The surface this nanobody covered on a DNA methyltransferase from the Terrabacteria group was mostly helical, with adjoining loops and a mix of aromatic, small and charged side chains. Both the structures and the changes in binding described here were computed, with nothing measured in a lab.

Target sequence: MDRALAARMLEVVQDIPPGRVATYGDVAARAGSASPRFAGWVLAHLSDETTPWHRVIRADGRLVAALREEQSRRLRTEGVPVDDGRVDLAHYRLRE

Starting nanobody: QVQLVESGGGLVQAGGSLRLSCAASGSDLFFLGIGWYRQAPGKQRELVAAIINNIITKYADSVKGRFTLSRDNAKNTVYLQMNSLKPEDTAVYYCNVDNLDDYWGQGTQVTVSS

Folding the sequences together gives this model.
């Protein structure tokens, strides 16, 4: 496991402000990686209670089925609408 | 790709127990979400229990205290222990995993008779 890359990915996730979302590909790219799958692995294995994993979503704007209810609740509290399990990436995706 | 093999369904008397298993195999065996859904005839598929990012275990209100979700990471397997079964638990139970691609099992029938 690339510990330095994983740490950079977690740092990218921590830096997503409330009211914004990033895709797994966005997290990877900002950490210097071409692997959204490794970003997924990092969140699945290395998240803790302080990690804003709820701000990371799929590239098509849909939420993971198992995450949908809890992620929607957290995103809505931060002013990000979720409609039928989907976030409007055009409006809420972190820009750079 | 991920393949899912579900097992443990069947016919059981009310008050009885069943243990469902879902074994995942293939490549990219990490899971943002892993768990079980169920669908009774004429109803929408509903969440039963899931583990989210290895942090949160969520249960449907109707099964809390009766069902227990557990996992064996070495075997990439998740289990649903279903105790105190009721006729309203009758449904096809589906394993679901997500590794940035969404995978569903074929389903296993659980029938609870009075």
């Amino acid at each position: 496991m690339d510990r330095a890359l994983a740490a950079r990915m977690l740092e990218v996730v921590q830096d997503i402000p409330p009211g914004r979302v990033a895709t797994y590909g966005d997290v990877a790219a900002r950490a210097g990686s071409a692997s959204p799958r490794f970003a997924g692995w990092v969140l699945a294995h290395l998240s803790d209670e302080t990690t804003p994993w709820h701000r990371v979503i799929r590239a098509d704007g849909r939420l993971v089925a198992a995450l949908r209810e809890e992620q929607s609740r957290r995103l809505r509290t931060e002013g990000v609408p979720v409609d039928d399990g989907r976030v409007d990436l055009a409006h809420y995706r972190l820009r750079e | 790709q991920v393949q899912l093999v579900e097992s443990g369904g069947g016919l059981v008397q009310a008050g009885g127990s069943l243990r469902l298993s879902c074994a995942a195999s293939g490549s990219d065996l990490f899971f943002l979400g892993i768990g079980w859904y169920r669908q009774a005839p004429g109803k929408q598929r509903e969440l039963v229990a899931a583990i989210i990012n290895n942090i949160i275990t969520k249960y449907a209100d109707s099964v809390k205290g009766r069902f227990t979700l557990s996992r064996d990471n070495a075997k990439n397997t998740v289990y649903l222990q279903m105790n105190s079964l009721k006729p309203e638990d009758t449904a096809v139970y589906y394993c679901n995993v997500d590794n940035l691609d969404d995978y569903w099992g074929q389903g296993t029938q659980v029938t609870v008779s009075s």

Residues are numbered sequentially along each chain, not by an antibody scheme. At the start, the binder's CDR1 loop lay over the target's R37, G40, W41 and A44. CDR2 covered target W53 and L67, while CDR3 reached Y24, R37 and V64. Each candidate was made from the best design so far, called the baseline, and compared with it.

## Candidate 1

With D28K and F30Q in CDR1 and I56F in CDR2, the nanobody was predicted to bind far worse, and no reliable complex emerged. Binder D28 had formed a salt bridge with target R37, F30 had rested on R37, G40 and W41, and I56 on W53. Placing a positive charge near R37 and losing an aromatic ring were both plausible costs.

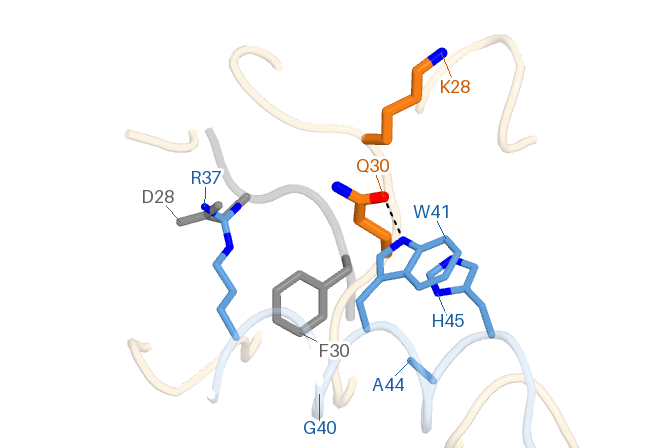
F30Q and D28K near target R37, G40 and W41, with old side chains gray, new ones orange and target residues blue. Dashes in these pictures mark polar contacts in a single prediction; the description keeps to bonds found in a majority of the models.

## Candidate 2

F30S and L32F in CDR1, plus N99P in CDR3, ranked far worse, leaving the binding position uncertain. Binder L32 had fitted against target Y24, G40, A44 and V64, where a ring might be too bulky. Serine removed the aromatic surface of F30, and proline could not reproduce N99's hydrogen bonding to target R37.

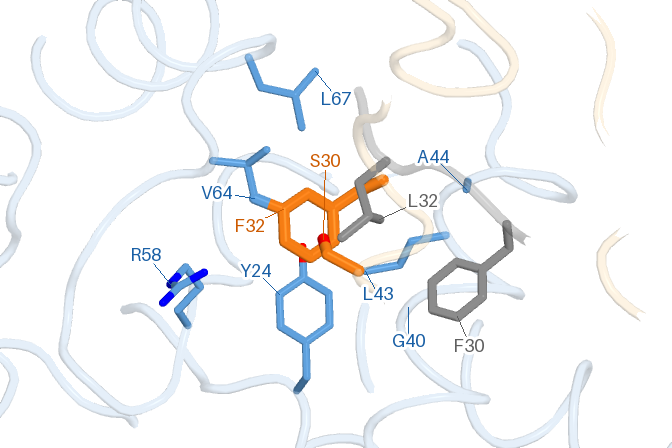
L32F and F30S with target Y24, G40, A44 and V64.

## Candidate 3

Combining F30L with the CDR3 edits D98E and L100G was predicted to be very damaging. No dependable structure showed the new contacts. Binder D98 had touched target V64, and L100 had leaned on Y24 and R37, a contact that glycine has no side chain to supply.

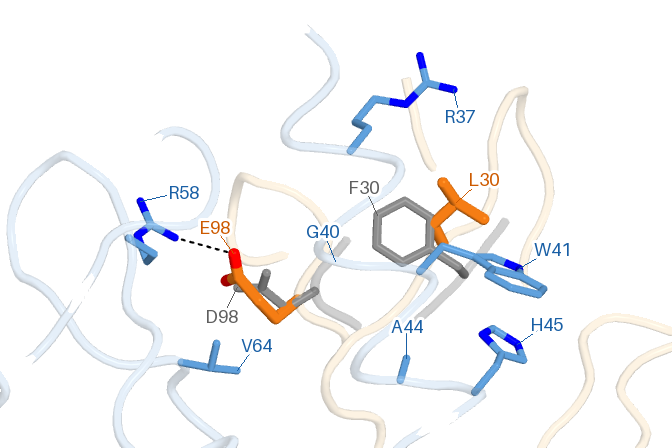
F30L and D98E with target R37, W41, R58 and V64.

## Candidate 4

L29D in CDR1, with N53L and T57I in CDR2, was expected to make a far stronger binder and became the baseline. Binder N53 had only grazed the target, whereas leucine settled against target L43 and W53. A nonpolar side chain suits such neighbors, making this the likeliest explanation, though it was not isolated. The new D29 only brushed target W41 and H45, and position 57 still made no lasting contact. Binder F30 also reached target A44, and K58 switched its salt bridge from E69 to E70.

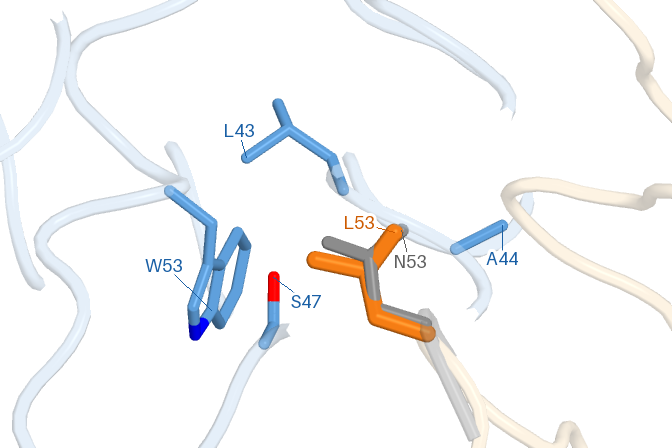
N53L with target L43, A44, S47 and W53.

## Candidate 5

I34M in CDR1, I56R in CDR2 and D101G in CDR3 together ranked better and were carried forward. Binder I56 had by then been making only glancing contacts, but arginine formed salt bridges with target E49 and E70, probably a better match for that acidic spot. M34 skimmed target A66, as isoleucine had. G101 gave up a salt bridge with target R37, and binder K58 lost its own with E70.

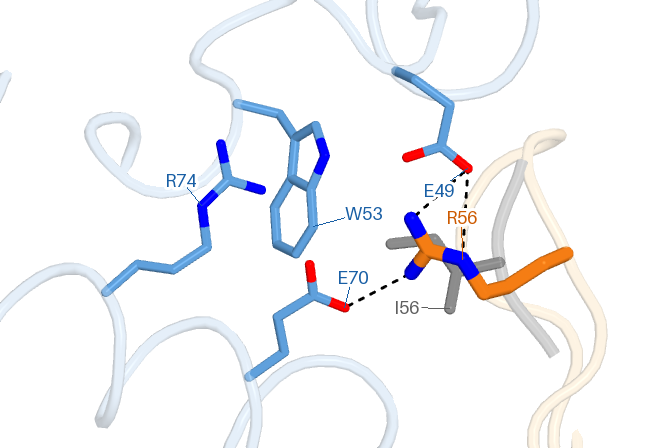
I56R with target E49, W53, E70 and R74.

## Candidate 6

D28L in CDR1 and N99T in CDR3 gave a much weaker predicted binder. Neither new residue held on to the target, so D28's salt bridge and N99's backbone hydrogen bond, both to target R37, disappeared. Binder R56 also came close to target R74, a like charge.

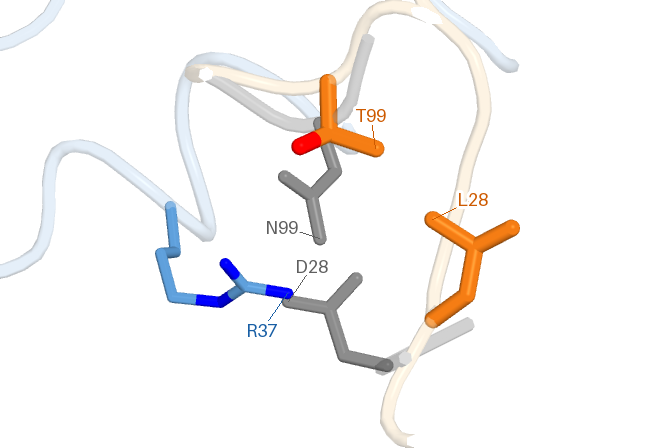
N99T and D28L beside target R37.

## Candidate 7

The CDR1 edits F30L and L32Y, with I55R in CDR2, ranked far below the baseline and could not be docked convincingly. Tyrosine may have crowded the space beside target Y24 and V64. Binder I55 had lain against target S47, D48, E49 and W53, and despite the acids there, this arginine-bearing candidate showed no benefit.

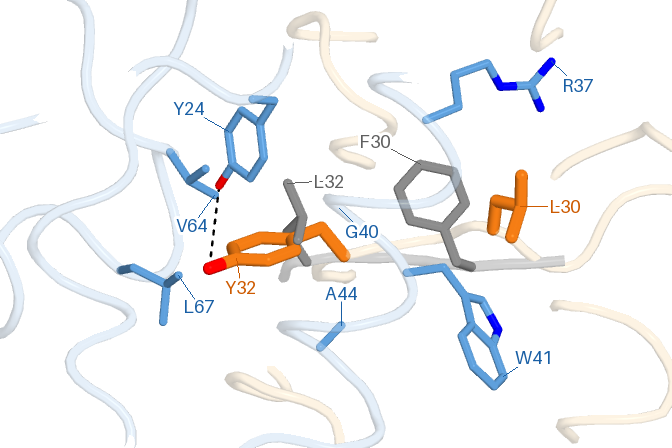
L32Y and F30L with target Y24, G40, W41 and V64.

## Candidate 8

Predicted binding fell sharply with F31M and L32F in CDR1 and L53S in CDR2, and the complex was unresolved. Binder F31 had scarcely met target A44, so the other edits were likelier causes. One enlarged position 32 again, and the other put a small polar group where leucine had covered target A44, W53 and L67.

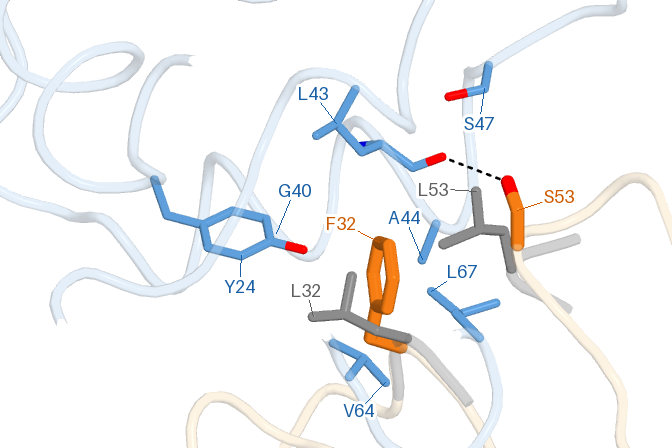
L32F and L53S with target Y24, L43, A44 and L67.

## Candidate 9

D28I in CDR1 and I51N in CDR2 were predicted to be advantageous, and this pair joined the baseline. The contacts did not explain why: position 28 lost its salt bridge with target R37, and position 51 only grazed A66 before and after. In this baseline, binder D29 paired with R37. Since the D28 bridge proved dispensable here, N99T looked the likelier problem in candidate 6.

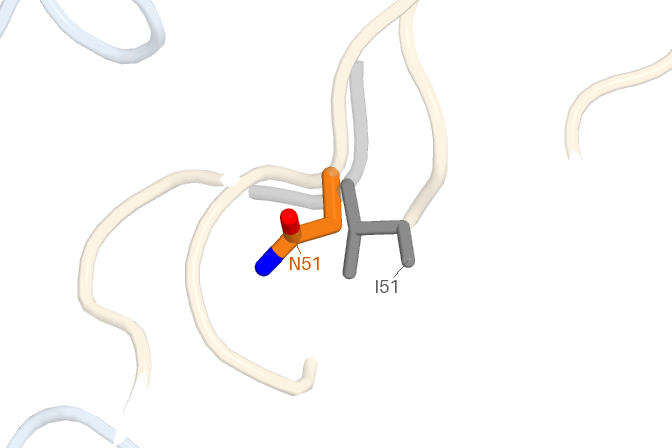
I51N, with no target residue near enough to draw.

## Candidate 10

F30N in CDR1, I52R in CDR2 and N99E in CDR3 ranked far worse, with no trustworthy arrangement of the two chains. Binder I52 had nestled against target W53 and L67, an unpromising place for a charge. The edits also replaced F30's ring and the asparagine whose backbone had bonded to target R37.

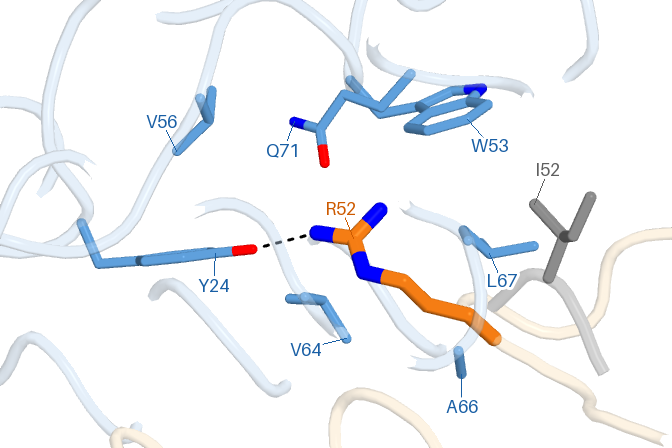
I52R with target Y24, W53, V64 and L67.

## Candidate 11

A nanobody carrying F30L and the CDR2 edits I52R and N54F was expected to bind much more weakly, and its placement was unclear. Binder N54 had hydrogen-bonded to the target backbone at A44, H45 and S47. Phenylalanine could not supply the side-chain part of that network, although the other edits might have mattered as much.

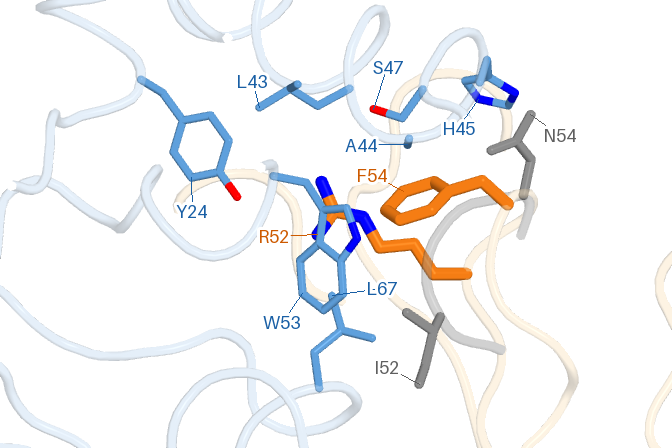
N54F and I52R with target A44, H45, S47 and W53.

## Candidate 12

L32F, N54Y and N99F, one in each CDR, were predicted to be highly damaging. No credible complex formed. Large rings replaced the leucine beside target G40 and the asparagines bonded to the A44–S47 stretch and R37, so crowding and lost hydrogen bonds were both possible.

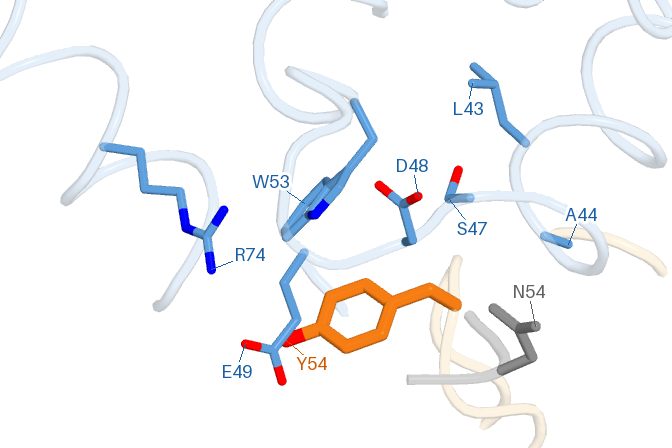
N54Y with target A44, S47, D48 and W53.

## Candidate 13

D29E in CDR1 and L100V in CDR3 ranked far worse, without a reliable structure to inspect. Binder D29 had paired with target R37, and L100 had rested on Y24. Both edits kept the chemistry but changed the reach, suggesting that length or shape mattered at one or both sites.

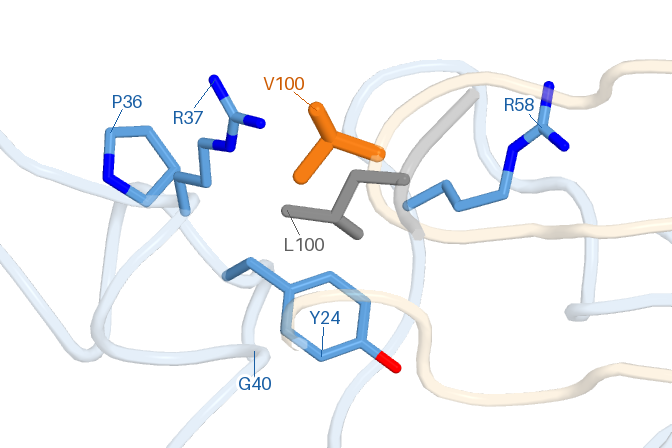
L100V with target Y24, P36, R37 and R58.

## Candidate 14

The CDR2 neighbors N54R and I55Y were predicted to bind far worse. Binder R54 kept hydrogen bonds to the target backbone at A44 and S47 but lost the one at H45. Y55 gave up isoleucine's hold on target S47, D48, E49 and W53. Binder I52 also left W53, and R56 lost E49, as though the larger residues had displaced the loop.

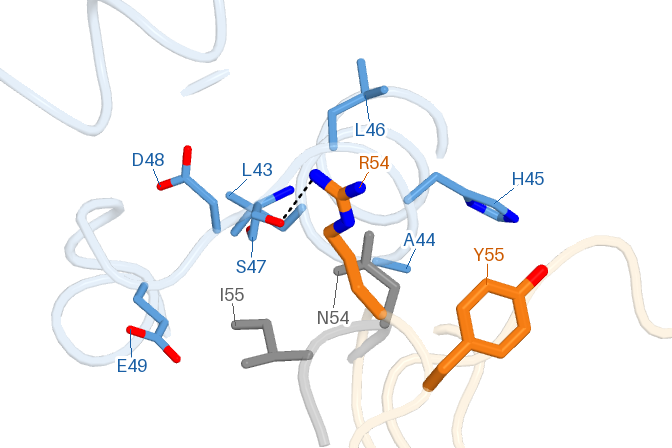
N54R and I55Y with target A44, H45, S47 and E49.

## Candidate 15

With I55F in CDR2 and D98Y and L100I in CDR3, the design ranked far lower and its pose was doubtful. Binder D98 had formed a salt bridge with target R58, which tyrosine could not replace. The other edits stayed hydrophobic but changed the shapes facing target W53 and Y24.

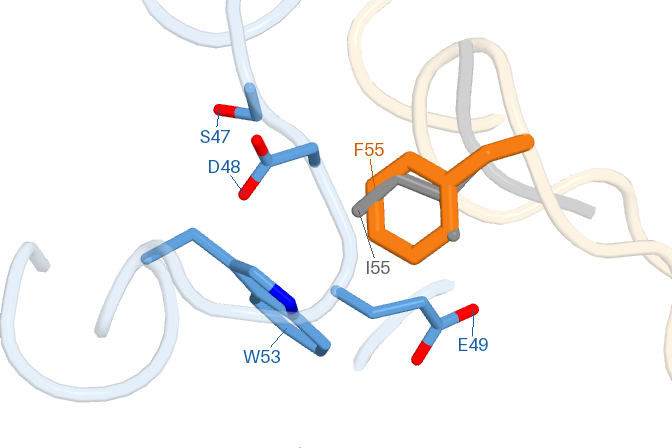
I55F with target S47, D48, E49 and W53.

## Candidate 16

M34H in CDR1 and L53F in CDR2 were expected to give a weaker binder. F53 touched the same target residues as leucine had (L43, A44, W53 and L67), and position 34 remained at the edge of A66. Binder F30 and N54 both lost close packing with target A44, so the larger ring may have nudged them away.

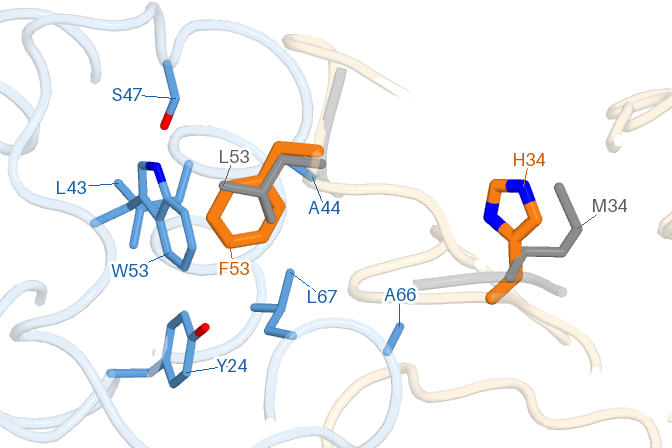
L53F and M34H with target L43, A44, W53 and A66.

## Candidate 17

I55G in CDR2, with N99D and D102S in CDR3, ranked worse. Binder D99 traded a backbone hydrogen bond for a salt bridge with target R37, and position 102 still only brushed R58. Glycine lost the contacts of I55, and binder I52 slipped off target W53. Those losses may have outweighed the new charge pair.

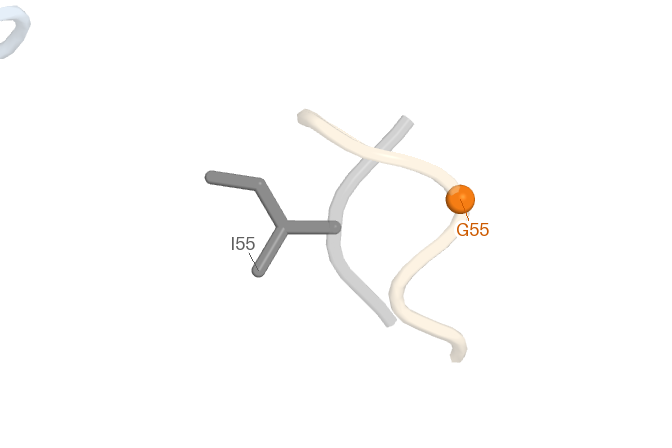
I55G, with the old binder laid onto the new pose and no target residue close enough to draw.

## Candidate 18

N54F in CDR2 and D102E in CDR3 were predicted to be very damaging. Binder E102 gained a salt bridge with target R58, but F54 lay against S47 and D48 with none of asparagine's hydrogen bonds. Binder I52, L53 and I55 each lost packing too, suggesting that N54 had helped seat the whole loop.

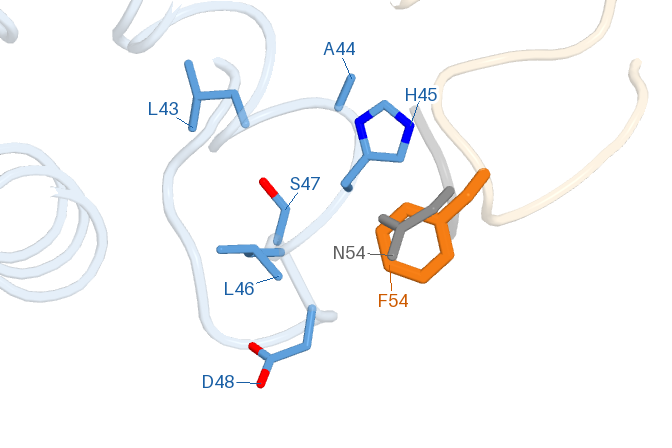
N54F with target A44, H45, S47 and D48.

## Candidate 19

F30L and L32V in CDR1, with L100F in CDR3, made a far weaker predicted binder. L30 merely skimmed target R37 and W41, and V32 no longer reached A44 or V64, so the smaller residues apparently underfilled the surface. F100 spread from target Y24 onto P36 and R37, but binder D29 and N99 lost their bonds to R37.

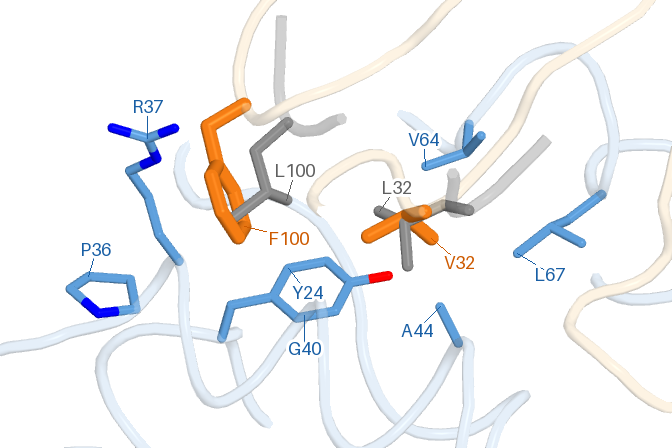
L32V and L100F with target Y24, R37, A44 and V64.

## What this target wants

Candidate 9 was the best design and was predicted to bind far better than the start, with a confidently modelled interface. It carried D28I, L29D, I34M, I51N, N53L, I56R, T57I and D101G.

Final nanobody: QVQLVESGGGLVQAGGSLRLSCAASGSIDFFLGMGWYRQAPGKQRELVAANILNIRIKYADSVKGRFTLSRDNAKNTVYLQMNSLKPEDTAVYYCNVDNLGDYWGQGTQVTVSS

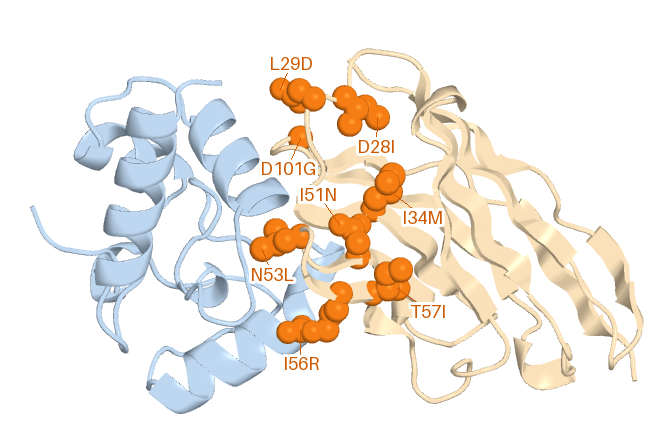
The final complex, with the target pale blue, the binder pale orange and side chains that differ from the start as orange spheres.

Edits always came in groups, so preferences at single positions remain inferences. The predictions favored a closely fitted nonpolar center. In the binder, that meant aromatic F30 over target G40 and W41, L32 between Y24 and V64, I52 and L53 against W53 and L67, I55 beside the S47–E49 loop, and L100 on Y24.

Around that center, they favored compact asparagines at binder positions 54 and 99, bonded to the target's A44–S47 backbone and to R37, respectively. They also favored complementary charges: binder D29 and D98 facing target R37 and R58, and binder R56 and K58 facing the acidic E49, E69 and E70.

The changes to avoid, by these predictions, were removing the ring at 30, resizing 32 or 53, putting a charge at 52, and adding bulk at 54 or 55. An extra salt bridge did not rescue candidates that had lost central packing or hydrogen bonds.